Scientist: The starting design is a 119-residue nanobody against a secreted protein, or possibly one domain of it.

Target: MKLLSSILISCALFSGIAQASSSQAWNEQRQQMLKACLTASQFKNAHARGKPAEFDDQAGMSALLIEGVYPQKHMQQRTGTELCLYDRQHQRAFVSEWSPEAK

Starting nanobody: QVQLVESGGGLVQAGGSLRLSCAASGYTVGILFNGWYRQAPGKERELVAGISWTGSRTYYADSVKGRFTISRDNAKNTVYLQMNSLKPEDTAVYYCAAISADDNLELYWGQGTQVTVSS

Folding the sequences together gives this model.
Amino acid sequence: MKLLSSILISCALFSGIAQASSSQAWNEQRQQMLKACLTASQFKNAHARGKPAEFDDQAGMSALLIEGVYPQKHMQQRTGTELCLYDRQHQRAFVSEWSPEAK
Amino acid sequence: QVQLVESGGGLVQAGGSLRLSCAASGYTVGILFNGWYRQAPGKERELVAGISWTGSRTYYADSVKGRFTISRDNAKNTVYLQMNSLKPEDTAVYYCAAISADDNLELYWGQGTQVTVSS
């Protein structure tokens, strides 16, 4: 009787632990990418727009759009968009400006 | 359809130099990102250099920083990788990659060019 109750409790605990660890790891990866992207951005008040896109596994790269305000005075508080590329292998972000004509 | 054609690979002695080229065509809006990846046998493909649309932003993996230089010539739609002080560890197939604005941020690959560095 007690052995059967212990087995059931252990199964429930393992399922809960695995689910929590998987969700926590996913959130940490997204937070690492977001932090790196915002740090690499040129903008004031930079923030993500939309959700990340993933490229194929061989690229090892995620893409995220960043919006914000150009910090230069001559831009007169113009808003802009950047493409942030996050290299998962090296855990580093790289931003590319959107086409000047598209801005 | 974006097409990427690499050239400039080959055999070189350690300490030598090579310049890779990647010509892009088949897009209407523009190439937001160009990168060079490399893949040695039995290893994962690794991003070693990247360059932004205007060329104002560049990326280098630590293993190549100070030795490799990425540049672009938008008039020729071509991206270059100047590889100096080459080491045997740089031996790999080098792939050009691009992200086009035309196709919802799709990633395109070239065919690859072999670089072999002998000691």

Numbering runs sequentially along each chain, without an antibody scheme. How does it sit?

Colleague: Its CDR loops cover a largely hydrophobic target surface that includes Phe55, Leu83, Leu85, Phe94 and Trp98. Its framework also participates, with Asp62 forming a salt bridge to target Arg92. All structures and binding effects here are predicted by evaluating modelled interfaces, not measured.

Scientist: We begin with p.Tyr59Lys/p.Glu106Asn. In CDR2, binder Tyr59 hydrogen-bonds to target Asp87 and His90 and rests against Arg92 and Phe94. Glu106, in CDR3, has no steady partner.

Colleague: This round scores far below the starting design, which remains the parent sequence, our running best. No reliable pose emerges. Losing a ring that combines packing with hydrogen bonding is a plausible cause.

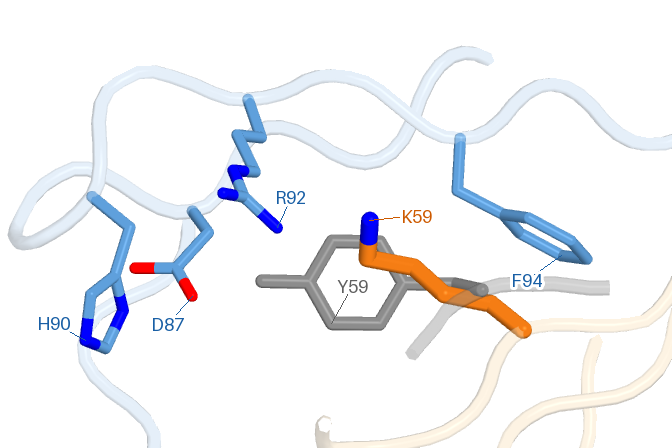
The p.Tyr59Lys site with target Asp87, His90, Arg92 and Phe94; close-ups show old side chains gray, new ones orange and target residues blue. Only one of the repeated predictions is pictured each time, with dashes for its possible hydrogen bonds; some don't hold up in repeat predictions, and the text doesn't count them.

Scientist: What about p.Ile51Phe/p.Tyr59Ile? Ile51, also in CDR2, only grazes target Phe94.

Colleague: The pair is predicted to be severely damaging and is dropped. The pose is uncertain. Isoleucine cannot supply Tyr59's hydrogen bonds, though the bulkier Phe51 may also interfere.

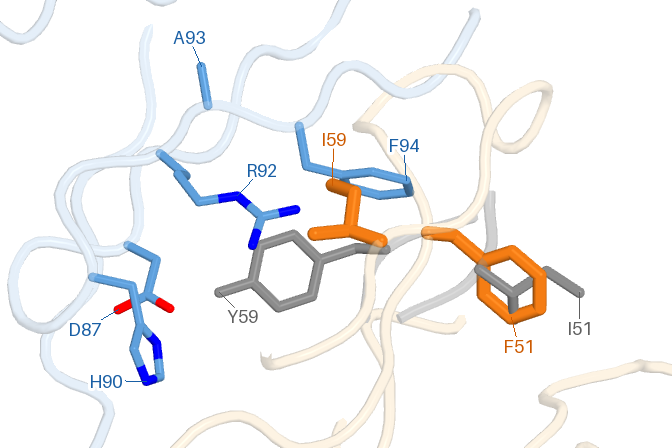
The p.Ile51Phe/p.Tyr59Ile variant laid onto the earlier pose, with target Asp87, His90 and Phe94.

Scientist: Next is p.Trp53Gly/p.Ala101His. CDR2's Trp53 lies against target Pro100, while CDR3's Ala101 makes no consistent contact.

Colleague: It scores above the parent sequence, and both replacements carry forward. His101 reaches target Trp98, and Gly53 skims Ser96. Binder Ser52 loses its hydrogen bond to target Glu97 but meets Phe94. The new ring contact may help, as may a less crowded CDR2.

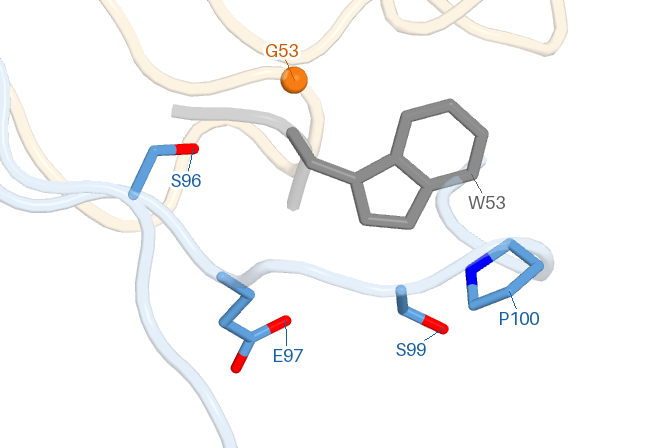
The p.Trp53Gly site with target Ser96, Glu97 and Pro100.

Scientist: And p.Val29Tyr/p.Arg57Trp? Val29 in CDR1 brushes target Ala102, and Arg57 in CDR2 leans on Phe94.

Colleague: That falls far below the parent sequence, so neither stays. Without a dependable pose, I can only suspect that rigid tryptophan fits poorly where a flexible chain lay.

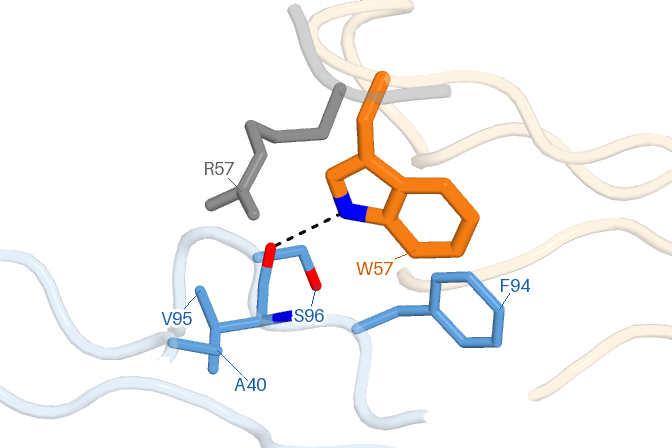
The p.Arg57Trp site with target Phe94, Val95 and Ser96.

Scientist: Then p.Arg57Lys/p.Leu105Phe. Arg57 contacts target Phe94, and CDR3's Leu105 touches Phe55, Leu83 and Trp98.

Colleague: These are predicted to be advantageous and join the parent sequence. Phe105 keeps leucine's partners and adds target Ala53 and Ala63, probably filling that hydrophobic patch better. Lys57 retains Phe94, adds Ser96 and hydrogen-bonds to the Val95 backbone. Either replacement could account for the gain.

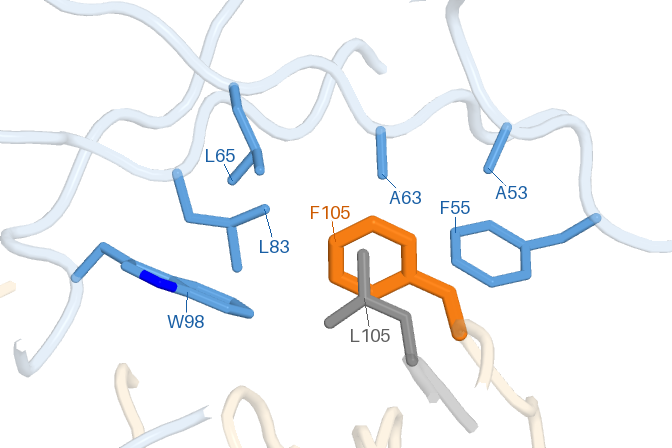
The p.Leu105Phe site with target Ala53, Phe55, Ala63, Leu83 and Trp98.

Scientist: How does p.Phe33Leu/p.Phe105Tyr fare? CDR1's Phe33 sits against target Met61, Leu85 and Phe94, and Phe105 occupies the patch you just described.

Colleague: It scores far below the parent sequence and is discarded. No trustworthy pose results. Leucine may underfill its site, while tyrosine may push a hydroxyl into nonpolar surroundings.

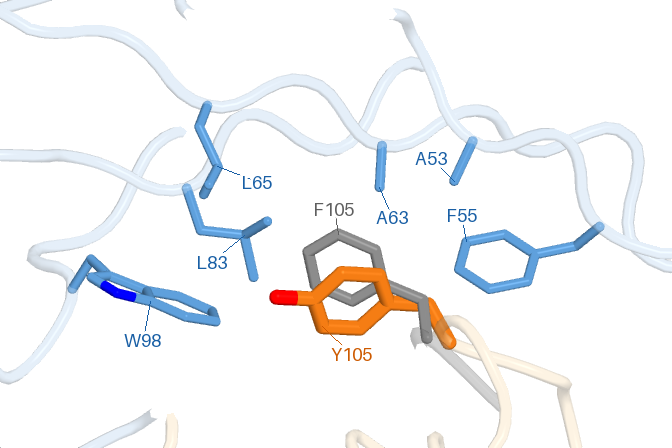
The p.Phe105Tyr variant laid onto the earlier pose, with target Phe55, Ala63, Leu83 and Trp98.

Scientist: Consider p.Val29Phe/p.Leu32Val, both in CDR1. Val29 now lacks a steady partner, and Leu32 touches target Leu83 and Trp98.

Colleague: The variant scores above the parent sequence and takes its place. Phe29 lies along target Glu101, Ala102 and Lys103, while the smaller Val32 preserves leucine's contacts. Extra coverage of that target loop may contribute, but neither replacement is tested alone.

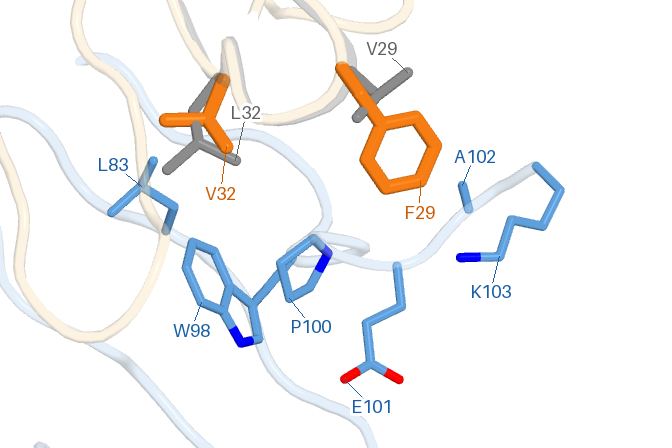
The p.Val29Phe/p.Leu32Val sites with target Leu83, Trp98, Glu101, Ala102 and Lys103.

Scientist: Now p.Phe33Gln/p.Leu107Asp. Phe33 still meets target Met61, Leu85 and Phe94, and CDR3's Leu107 rests on Phe55.

Colleague: The prediction is heavily damaging, so the parent sequence stands. The pose is unresolved. Burying an amide or a charge against hydrophobic groups would mean shedding water with little in return.

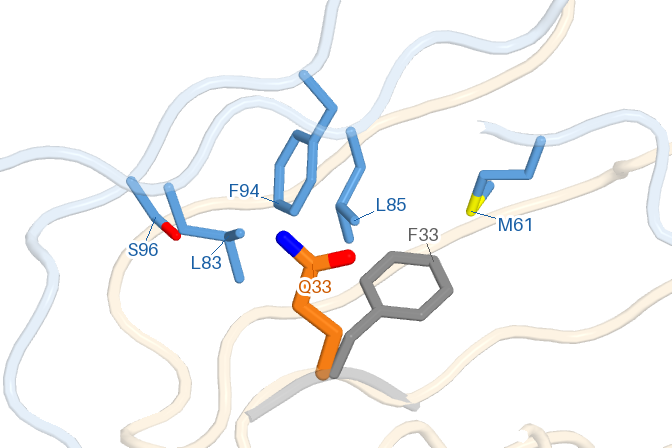
The p.Phe33Gln variant laid onto the earlier pose, with target Met61, Leu85 and Phe94.

Scientist: What of p.Tyr59Arg/p.Ile99Thr? Tyr59 holds its hydrogen bonds to target Asp87 and His90, and CDR3's Ile99 contacts Phe55 and Leu85.

Colleague: This scores far below the parent sequence and is set aside. There is no credible pose. Arginine would bring positive charge near target Arg92, and threonine offers less nonpolar surface than isoleucine.

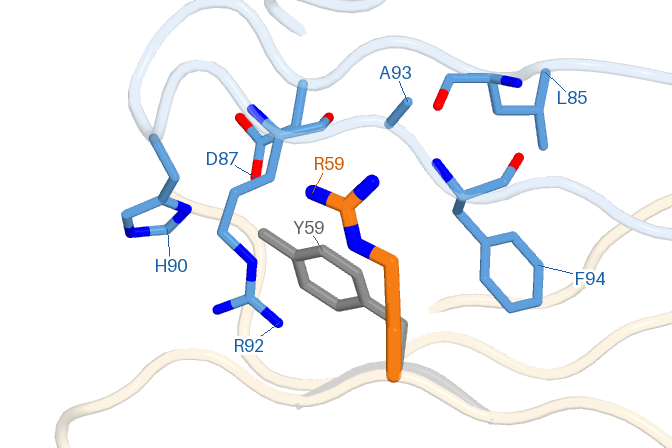
The p.Tyr59Arg variant laid onto the earlier pose, with target Asp87, His90, Arg92 and Phe94.

Scientist: Take p.Phe29Tyr/p.Phe33Trp. Phe29 covers target Glu101 through Lys103, and Phe33 lies on Met61, Leu85 and Phe94.

Colleague: It is predicted to be damaging, though less drastically, and is not kept. Tyr29 retains only Ala102. Trp33 has the same partners as phenylalanine, but binder Val32 loses target Leu83, and binder Lys57 loses Ser96. The larger ring may displace its neighbors.

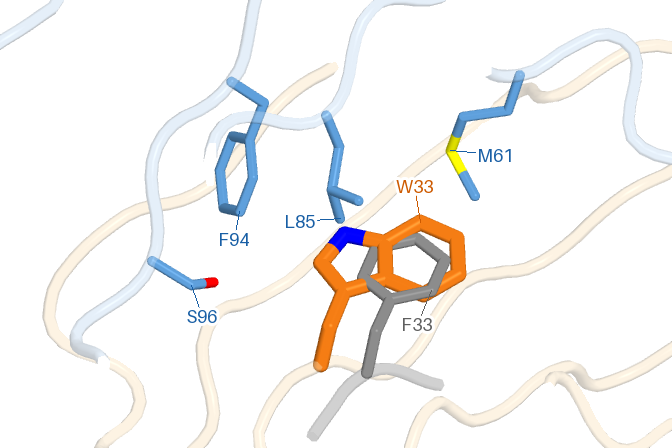
The p.Phe33Trp site with target Met61, Leu85 and Phe94.

Scientist: And p.Phe29Ser/p.His101Tyr? Phe29 lies along that same target loop, and binder His101 touches target Trp98.

Colleague: The pair is predicted to be tolerated, scoring about level, so the parent sequence is unchanged. Ser29 only grazes target Lys103, but Tyr101 keeps Trp98 and adds Pro100, which binder Val32 also reaches. Gains may offset losses, or Phe29 may matter little.

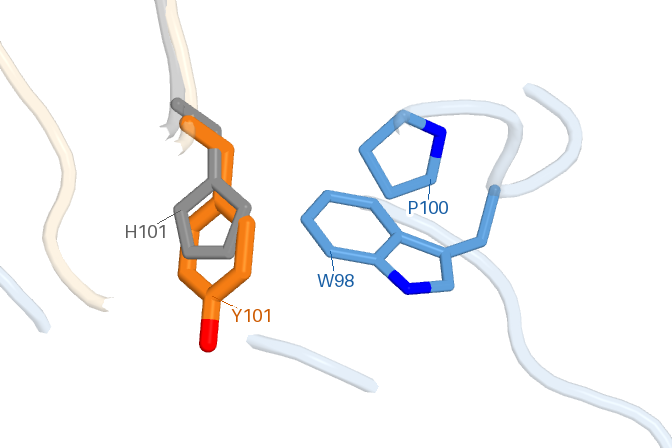
The p.His101Tyr site with target Trp98 and Pro100.

Scientist: Next, p.Ile99Val/p.His101Val. Ile99 spans target Phe55 and Leu85, with His101 against Trp98.

Colleague: That lands far below the parent sequence and is rejected. No convincing pose appears. Both side chains shrink, which could leave gaps beneath CDR3.

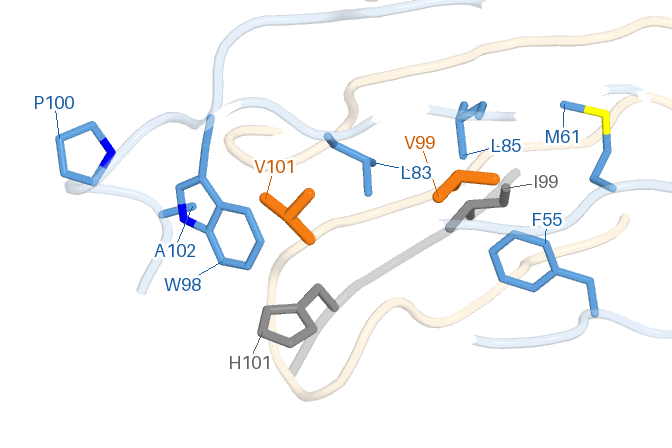
The p.Ile99Val/p.His101Val sites with target Phe55, Leu85 and Trp98.

Scientist: What happens with p.Ile51Asn/p.Ser52His? In CDR2, Ile51 skims target Phe94 and Ser52 sits against it.

Colleague: It is predicted to be strongly damaging, and neither is adopted. Yet His52 hydrogen-bonds to the target's Leu83 backbone and touches Leu85 and Phe94 through Ser96. Asn51 has no steady partner, binder Lys57 loses Phe94, and binder Phe29 loses Lys103. The added contacts don't explain the drop; crowding or a disturbed CDR2 might.

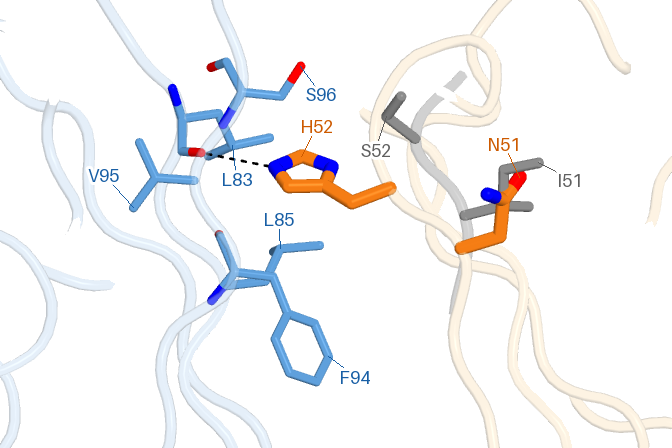
The p.Ile51Asn/p.Ser52His sites with target Leu83, Leu85, Phe94 and Ser96.

Scientist: Then p.Lys57Ile/p.Tyr59Thr. Lys57 runs along target Phe94 and Ser96, while Tyr59 bridges Asp87, His90, Arg92 and Phe94.

Colleague: The parent sequence scores far above this variant and stays. The pose cannot be trusted. Short, branched side chains probably lack the reach of the residues they replace.

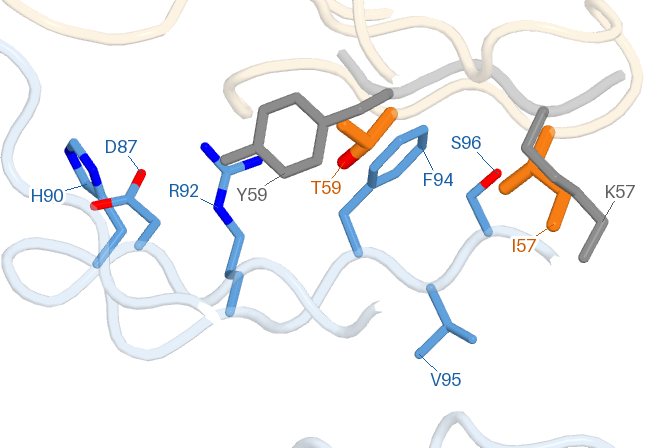
The p.Lys57Ile/p.Tyr59Thr sites with target Asp87, His90, Phe94 and Ser96.

Scientist: How about p.Ser52Thr/p.Leu107Met? Ser52 contacts target Phe94, and Leu107 contacts Phe55.

Colleague: Severe damage is predicted, so both are left behind. Met107 keeps Phe55 and adds Ala59, but Thr52 merely brushes Val95. Binder Lys57 loses target Phe94 and Ser96, and binder Tyr60 loses its backbone hydrogen bond to Arg92. As with histidine, extra bulk at 52 may shift CDR2.

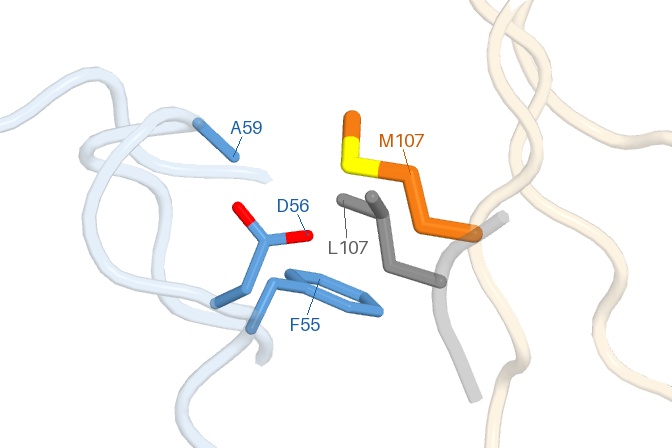
The p.Leu107Met site with target Phe55, Asp56 and Ala59.

Scientist: And p.Lys57Arg/p.Ile99Val? Lys57 touches target Phe94 and Ser96, and Ile99 touches Phe55 and Leu85.

Colleague: It scores far below the parent sequence and is not retained. No reliable pose forms. Earlier parent sequences accommodate Arg57, whereas every variant shortening Ile99 fares badly, so Val99 is the likelier cause.

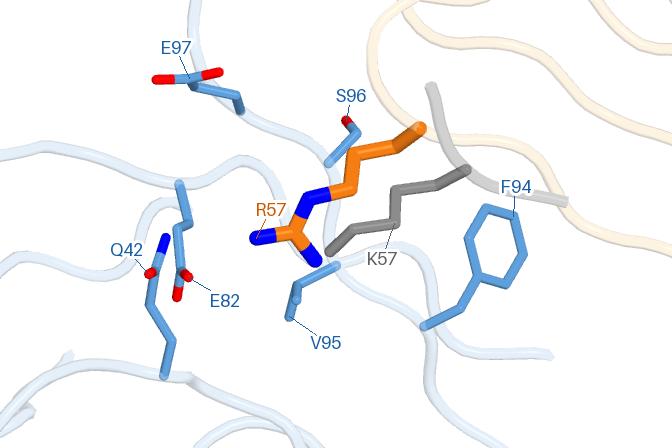
The p.Lys57Arg site with target Phe94, Val95, Ser96 and Glu97.

Scientist: Which design comes out best overall?

Colleague: The one carrying p.Val29Phe/p.Leu32Val/p.Trp53Gly/p.Arg57Lys/p.Ala101His/p.Leu105Phe. It scores far above the start, with a confidently predicted interface.

Final nanobody: QVQLVESGGGLVQAGGSLRLSCAASGYTFGIVFNGWYRQAPGKERELVAGISGTGSKTYYADSVKGRFTISRDNAKNTVYLQMNSLKPEDTAVYYCAAISHDDNFELYWGQGTQVTVSS

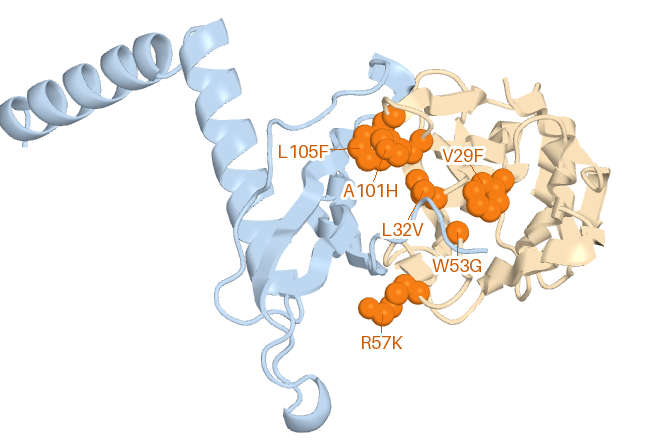
The final complex, with the target pale blue, the binder pale orange and side chains differing from the start as orange spheres.

Scientist: So what does this target want from a binder?

Colleague: The predictions favor closely fitted hydrophobic side chains: binder Phe33 against target Met61, Leu85 and Phe94, Ile99 and Leu107 against Phe55, and Phe105 and Val32 against Leu83 and Trp98. They also favor Tyr59 for its ring and its hydrogen bonds to target Asp87 and His90, a small serine at binder 52, a flexible lysine at 57 and a ring at 101. Position 29 appears more negotiable.

They disfavor replacing Tyr59 or Phe33, shortening Ile99, enlarging Ser52, and putting polar groups on the hydrophobic patch. Since replacements always come in pairs, each single-position preference remains an inference.